Mutating a nanobody against a bacterial cupin

The target is a bacterial Cupin 2 conserved barrel domain-containing protein: MVRRRHWIRLDLVLAASELVQRNEEIIKRMRSDGSSRETLADYGAGGNSHRLRFIRRDRDGVPEIHQDIIDVVFIQSGNGTVHFGGEMIGQSNVPGARINDGAQISITAGDVLHIPARMPHAYLTAGNDHISYVLVRMPAFLSN

The starting binder is a nanobody (VHH): EVQLVESGGGLVQAGGSLRLSCVASGINISNDVMAWYRQPPGNERDWVATIFGSNTNYADSVKGRFTVSRDNAKNTLYLQMNSLEPEDTATYYCWDDFEPIWGQGTLVTVSS

Structure prediction before any mutation:
Amino acid sequence: MVRRRHWIRLDLVLAASELVQRNEEIIKRMRSDGSSRETLADYGAGGNSHRLRFIRRDRDGVPEIHQDIIDVVFIQSGNGTVHFGGEMIGQSNVPGARINDGAQISITAGDVLHIPARMPHAYLTAGNDHISYVLVRMPAFLSN
Amino acid sequence: EVQLVESGGGLVQAGGSLRLSCVASGINISNDVMAWYRQPPGNERDWVATIFGSNTNYADSVKGRFTVSRDNAKNTLYLQMNSLEPEDTATYYCWDDFEPIWGQGTLVTVSS
């Protein structure tokens, strides 16, 4: 969706009701792994790269680790757990990967997470119906 | 179907150059975070380079020798590898953050 400025100086505004609607509609694009996602905005050109994404998970996610990505995550709906830290065993985002040790924390709508680069993490529904979030994805390195 | 397909690997003499390609289909990579990793024989995948928007970052072992770039018109990520050393021998994997998804890999063998 393209948004053109008229008398508002913001590049993007997503009302809370719009996010609720997106959470329902994104089910139509649910993948076989129980996740669905869409890009809300990309600011990749012109220096300060970052992205906004909406993600829904209806089943436990596979563990992930990112070398150069910081994610700030705003939980929008549902409940779940984040398993984080510890040691990544296996390959990021490949079935069979696991996090050895680490910690788990319950998450619910309204929570905000900061996931630094190189921290293993997995989003778990943990038997709940779903967990959905907006994330702001940023580089963990300075542009030269 | 979403795919990343690497190509351009092969056998090369030390000091030589190769350019790897990663062609994406089923997704538009223009603004995605993408990376190259490599897996030396008998080892785990090591990070090589990242492209995030117009910004790039490199592992210390490849800085000044390797260059990551993206051609949005061809939906393709590249890794230009110069001054290759036997220690660069590995299977090279392309990664894209959207799914996320890995490619299948392309083998680079650097002989001394």
């Amino acid at each position: 969706m393209v948004r053109r400025r008229h008398w508002i100086r913001l590049d993007l505004v997503l009302a809370a009701s719009e996010l609720v609607q997106r959470n329902e509609e994104i089910i139509k694009r649910m993948r076989s792994d129980g996740s669905s996602r869409e890009t809300l905005a990309d600011y990749g050109a012109g220096g300060n790269s970052h992205r906004l994404r909406f993600i829904r998970r209806d089943r436990d996610g596979v563990p992930e680790i990112h070398q150069d990505i910081i994610d700030v995550v705003f939980i929008q709906s549902g409940n779940g757990t984040v398993h984080f830290g510890g040691e990544m065993i296996g390959q990021s985002n490949v079935p069979g990967a696991r996090i050895n040790d680490g910690a788990q924390i319950s998450i619910t709508a309204g929570d905000v997470l900061h996931i630094p680069a190189r921290m293993p993490h997995a989003y778990l529904t943990a038997g709940n119906d779903h967990i959905s979030y907006v994330l702001v994805r940023m580089p963990a390195f300075l542009s030269n | 179907e979403v795919q990343l397909v690497e190509s351009g690997g092969g056998l090369v003499q030390a000091g030589g150059s190769l350019r790897l390609s990663c062609v994406a289909s089923g997704i538009n990579i223009s603004n995605d975070v993408m990376a190259w990793y490599r897996q030396p024989p008998g080892n785990e995948r090591d990070w090589v380079a990242t492209i995030f928007g117009s910004n790039t970052n490199y592992a210390d072992s490849v800085k000044g020798r390797f260059t990551v770039s993206r051609d949005n018109a061809k939906n393709t990520l590249y890794l230009q590898m110069n001054s290759l050393e036997p220690e660069d021998t590995a299977t090279y994997y392309c990664w894209d953050d959207f799914e996320p998804i890995w490619g299948q890999g392309t083998l680079v063998t650097v002989s001394s």

The site spans strands and loops of the target. The binder's D32 in CDR1 forms a salt bridge with target R51, while in CDR3, D97 pairs with target R51 and R137, and E99 with target R31. In CDR2, F52 lies against target S49, H50, R51, R137, M138, P139 and F141, and T50 and N57 hydrogen-bond to target D68.

Numbering is sequential along each chain and follows no antibody scheme. All structures and binding outcomes here are computed, and none has been tested in the lab.

What do G53->A and T56->I in CDR2 do together with D97->N? The mutant scores far below the starting design, and the model cannot place it reliably. G53 and T56 only graze the target, so the likeliest cost is at 97, where asparagine lacks the charge that pairs with target R51 and R137.

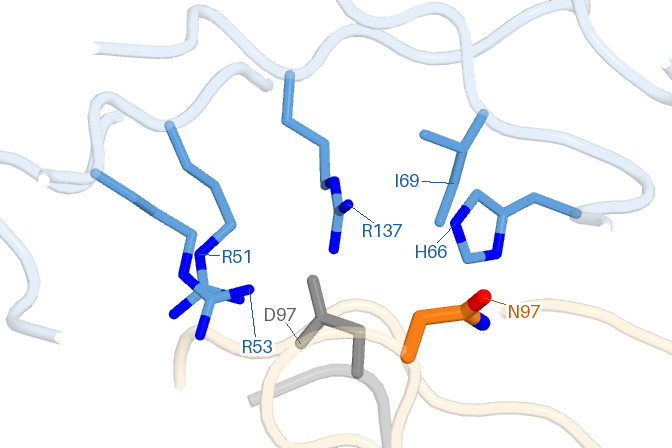
D97->N on the earlier pose near target R51, R53 and R137, with the old side chain gray, the new one orange and the target's residues blue. These views use one predicted model apiece and draw its polar contacts as dashes; the discussion ignores those that don't recur across predictions.

How about G53->V with D97->W and its CDR3 neighbor F98->M? By the model, this mutant is far less likely to bind than the start, and its pose is uncertain. F98 bonds to target R53 through its backbone, which methionine could also do. Suspicion falls more on the bulky, neutral tryptophan among arginines, or on valine restricting CDR2.

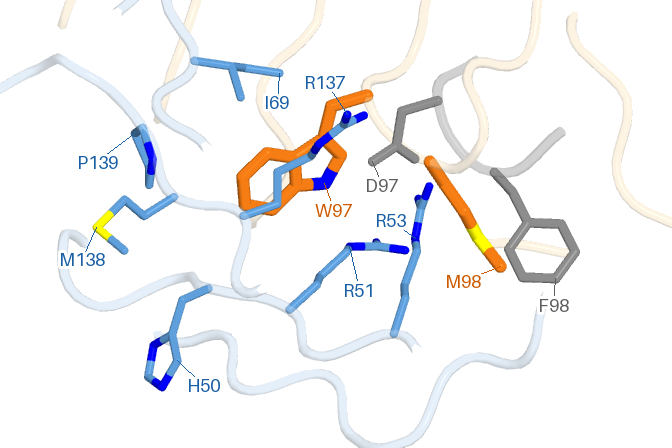
D97->W and F98->M beside target R51, R53 and R137.

What happens with F52->I and F98->Y? The pair scores far below the start. Y98 keeps the backbone bond to target R53. I52 still touches target S49, P139 and F141, but loses H50, R51, R137, M138 and the bond to S49, suggesting that a branched side chain cannot fill the ring's space.

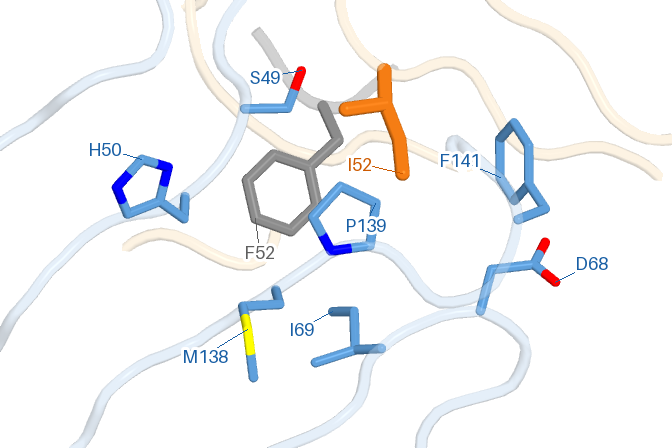
F52->I among target S49, H50, M138, P139 and F141.

Where do D32->S, S54->N and N57->D leave the design? It scores far below the start. The pose shifts, position 32 loses its salt bridge to target R51, and 54 loses its backbone bond to target G44. D57 puts a negative charge beside target D68, probably turning a hydrogen bond into repulsion.

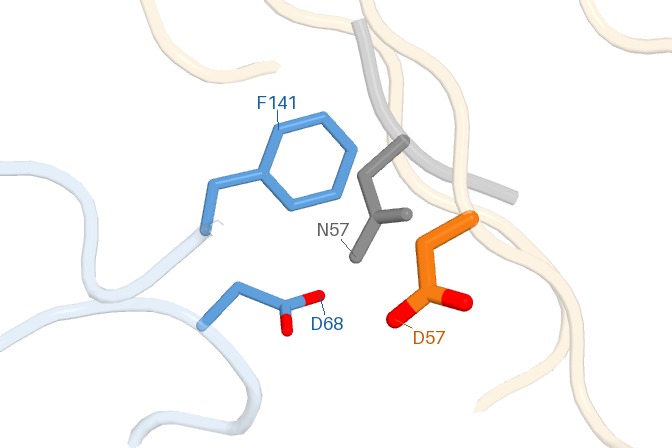
N57->D next to target D68 and F141.

What of S54->G and N55->Q in CDR2? This mutant is more likely to bind than the start, by the model, and becomes the best design so far. G54 keeps the backbone bond to target G44 and adds one to S49. Q55 retains asparagine's contacts with target S49, F141 and S143, and also reaches G47 and the backbone of S49. Glycine's flexibility and glutamine's extra length may fit this target loop together. Both mutations carry forward.

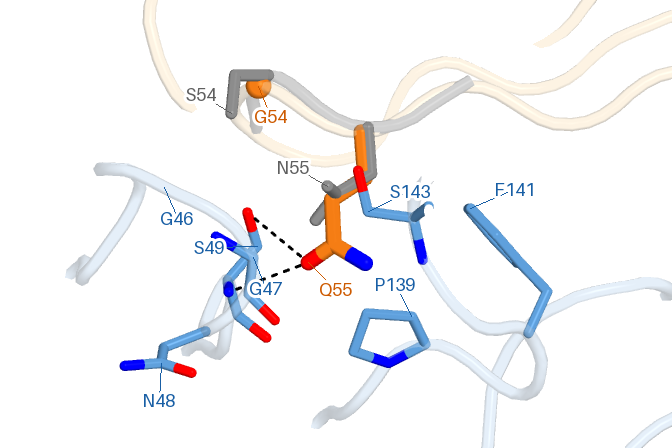
N55->Q and S54->G by target G47, S49, F141 and S143.

How do V33->F, Q55->E and D97->W fare? They score far below the best design so far, with no dependable pose. Phenylalanine may crowd target I69, which V33 touches from CDR1. Glutamate cannot donate hydrogen bonds to target S49 as glutamine can, and tryptophan cannot form D97's salt bridges.

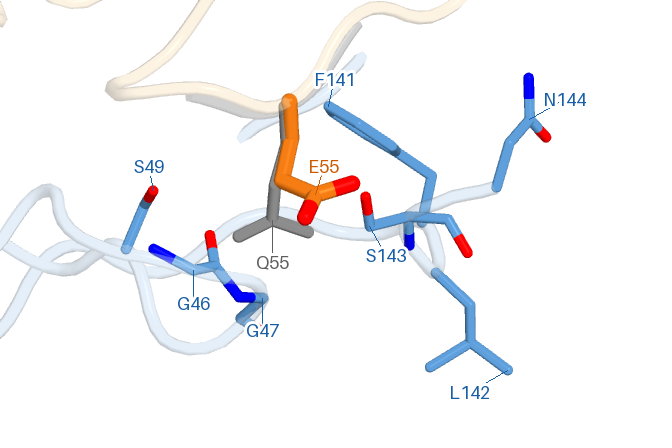
Q55->E on the earlier pose, near target G47, S49, F141 and S143.

What follows from F52->W, G54->S and D97->L? The model finds binding far less likely than for the best design so far, and settles on no clear pose. Serine at 54 simply restores the starting residue, so the stronger suspects are an oversized ring at 52 and a greasy leucine facing target R51 and R137.

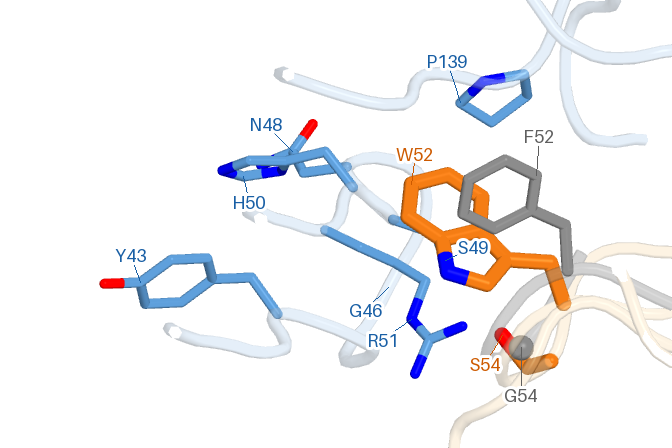
F52->W and G54->S on the earlier pose, with target S49, H50, R51 and P139.

And G53->N with E99->D? This mutant scores far below the best design so far and cannot be placed with confidence. Aspartate keeps E99's charge but may be too short to reach target R31. Asparagine also adds a side chain where G53 skims target G44 and S49, possibly with little room.

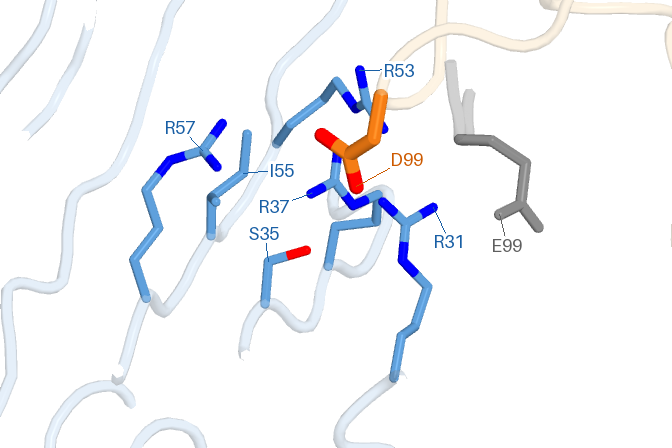
E99->D on the earlier pose, near target R31, R37 and R53.

What do F52->S, N57->S and E99->M bring? Predicted binding is far less likely than for the best design so far, and the pose is unresolved. Any of them could matter, since they remove the ring against target M138 and P139, the amide bonded to target D68 and the charge paired with target R31.

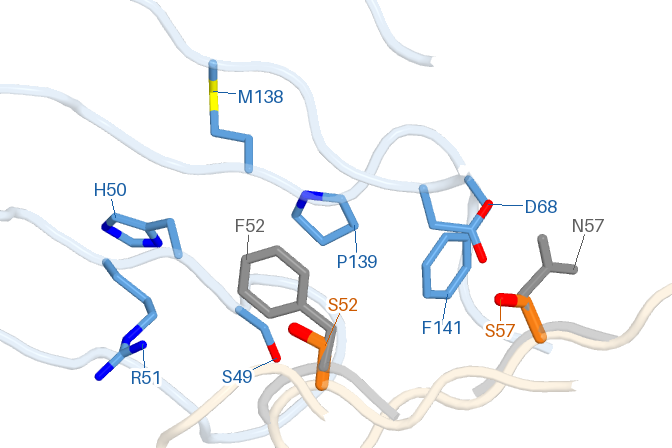
F52->S and N57->S on the earlier pose, with target D68, M138, P139 and F141.

How does the design respond to N31->Q, F52->L and T56->N? It scores far below the best design so far. In a shifted pose, Q31 in CDR1 trades contact with target D42 for a backbone bond to S49, and E99 gains a salt bridge to target R37. But L52 touches only target P139 and F141, and Q55 loses target G47 and the S49 backbone. The losses in CDR2 seem to outweigh the gains.

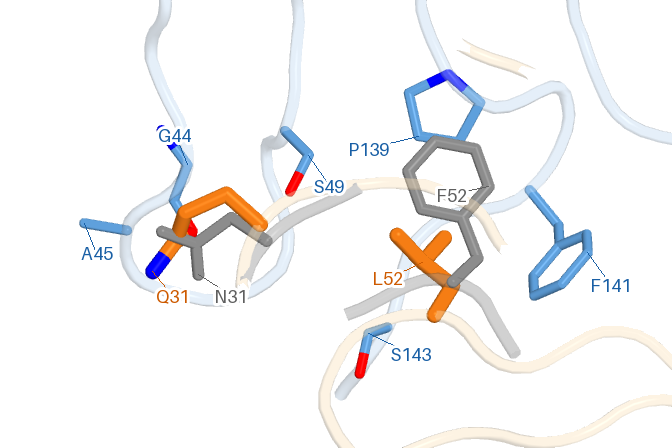
F52->L and N31->Q, with the old binder overlaid on the new pose, near target S49, P139 and F141.

What about G53->N and N57->S with P100->R in CDR3? The result lands far below the best design so far, without a trustworthy pose. Serine may fall short of target D68. Replacing the proline that rests on target N93 could loosen CDR3, and it brings positive charge toward an arginine-rich surface.

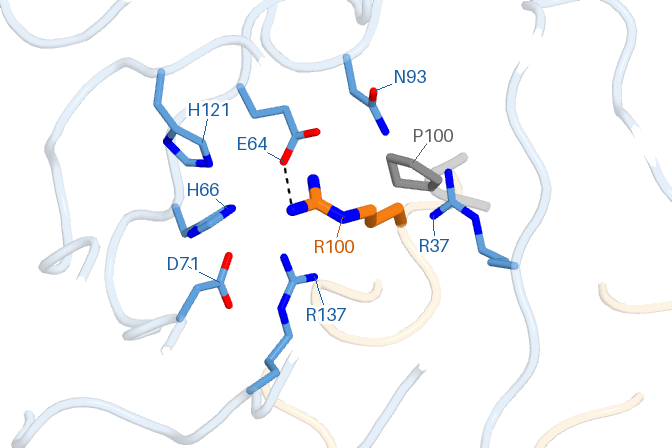
P100->R near target R37, E64, N93 and R137.

What comes of N57->T and P100->H? By the model, the mutant is far less likely to bind than the best design so far. Threonine may not reproduce N57's bond to target D68, and histidine lacks proline's rigidity beside target N93. With no reliable pose, the cause stays open.

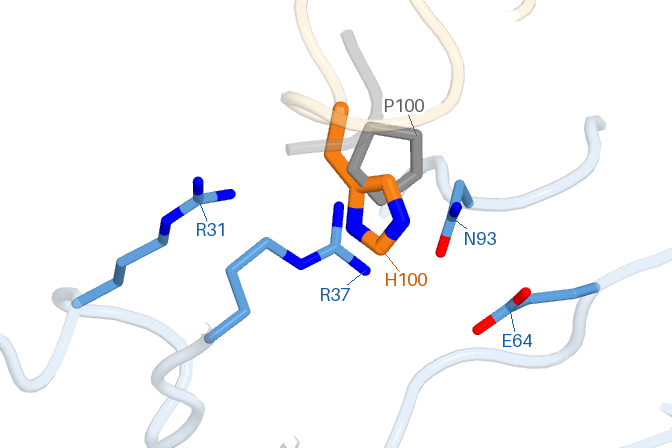
P100->H beside target R31, R37, E64 and N93.

How do W95->M and D97->E in CDR3 compare? They score far below the best design so far. M95 loses tryptophan's contact with target I69. E97 touches that residue and makes a backbone bond to target R137, but forms no salt bridges. The pose shifts, and F52 loses its bond to target S49. Keeping the charge at 97 is apparently not enough, at least with W95 gone.

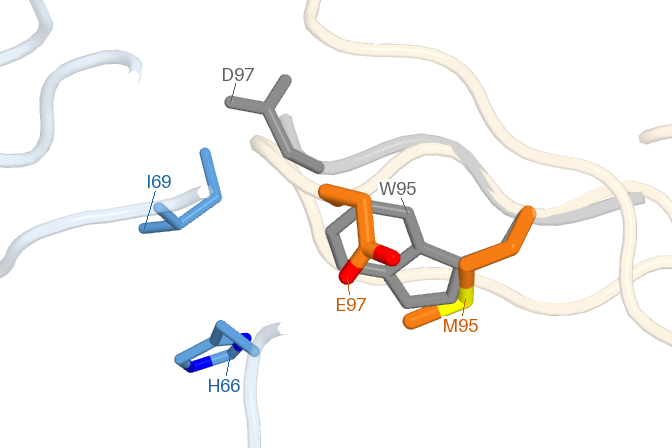
D97->E and W95->M, with the old binder overlaid on the new pose, beside target H66 and I69.

What if G53->D accompanies D97->N? The mutant scores far below the best design so far, and its placement is uncertain. The net charge is unchanged, but the acid leaves target R51 and R137 for a spot by target G44 and S49, where it may simply crowd the loop.

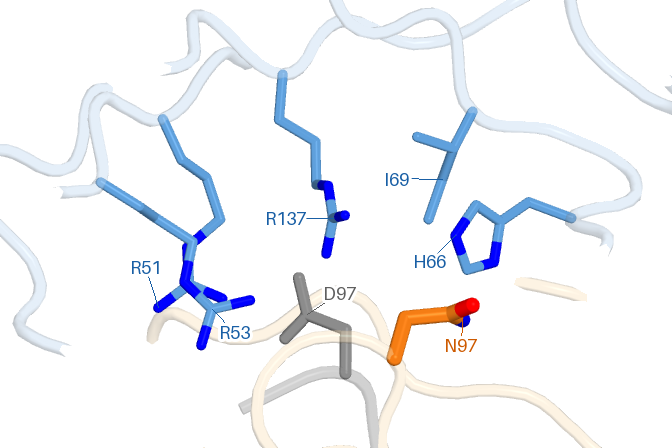
D97->N on the earlier pose, among target R51, H66, I69 and R137.

Where do N57->D, D97->Y and F98->S lead? Modeled binding is far less likely than for the best design so far, and no convincing pose emerges. The charges offer a plausible reason: an acid appears beside target D68 while another disappears from between target R51 and R137.

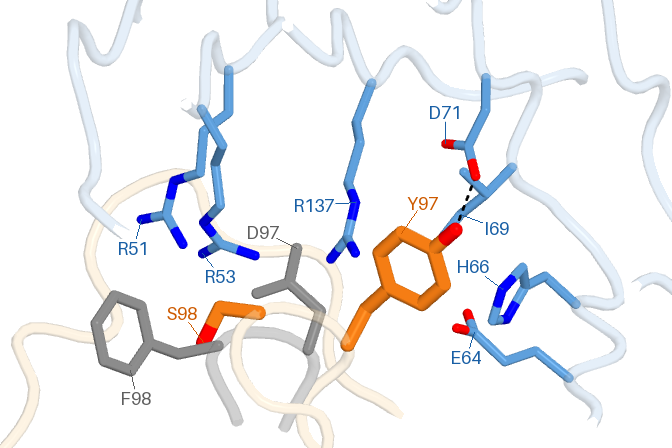
D97->Y and F98->S near target R51, R53 and R137.

What do T56->K and Y58->H in CDR2 do with F98->D? This mutant scores above the best design so far, and its mutations are kept. D98 preserves the backbone bond to target R53 and adds salt bridges to target R51, R53 and R137, a natural match for an acid. Where T56 only brushes target F141, K56 bonds through its backbone to target S143 and N144. H58 hydrogen-bonds to target N144, whereas tyrosine has no steady partner.

The binder's N57 and K63 also reach target N144, though F52, N57 and W95 lose packing against target F141, D68 and I69, respectively. The gain could come from either loop, since the mutations arrive together.

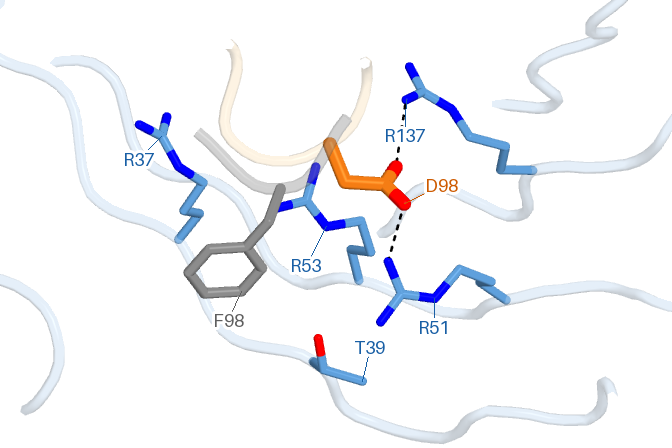
F98->D among target R37, R51, R53 and R137.

The best design overall carries S54->G, N55->Q, T56->K, Y58->H and F98->D, scores far above the start and has a confidently predicted interface: EVQLVESGGGLVQAGGSLRLSCVASGINISNDVMAWYRQPPGNERDWVATIFGGQKNHADSVKGRFTVSRDNAKNTLYLQMNSLEPEDTATYYCWDDDEPIWGQGTLVTVSS

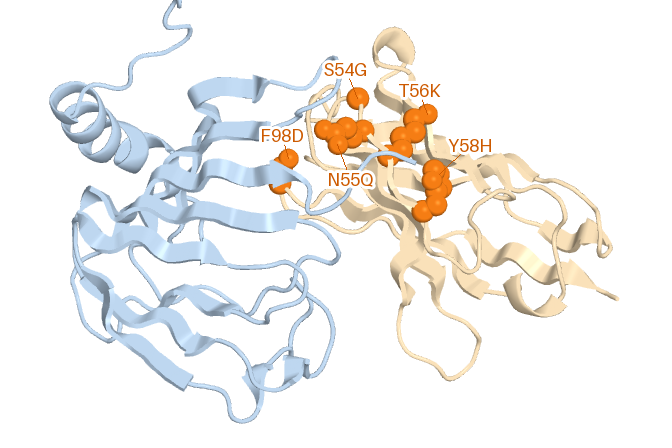
The whole final complex, with the target pale blue, the binder pale orange and the side chains that differ from the start as orange spheres.

So what does this target want? The predictions favor acids facing its arginines: binder D32 at target R51, E99 at target R31, and D98 among target R51, R53 and R137. They also favor keeping D97, although in the final design it bonds to target H66 and, through its backbone, R137, leaving the salt bridges to D98.

In CDR2, they favor phenylalanine at 52 for broad packing, glycines at 53 and 54, and glutamine at 55 along the target loop around S49. Neutral hydrogen-bonding side chains, T50 and N57, suit target D68, while K56 and H58 extend the interface to target N144.

The changes to avoid, by the model, are replacing F52, adding a side chain at 53, removing the interface acids, placing an acid beside target D68, and disturbing N57, W95 or P100. Every mutant combines mutations, so these are patterns across designs, and no single mutation's effect is isolated.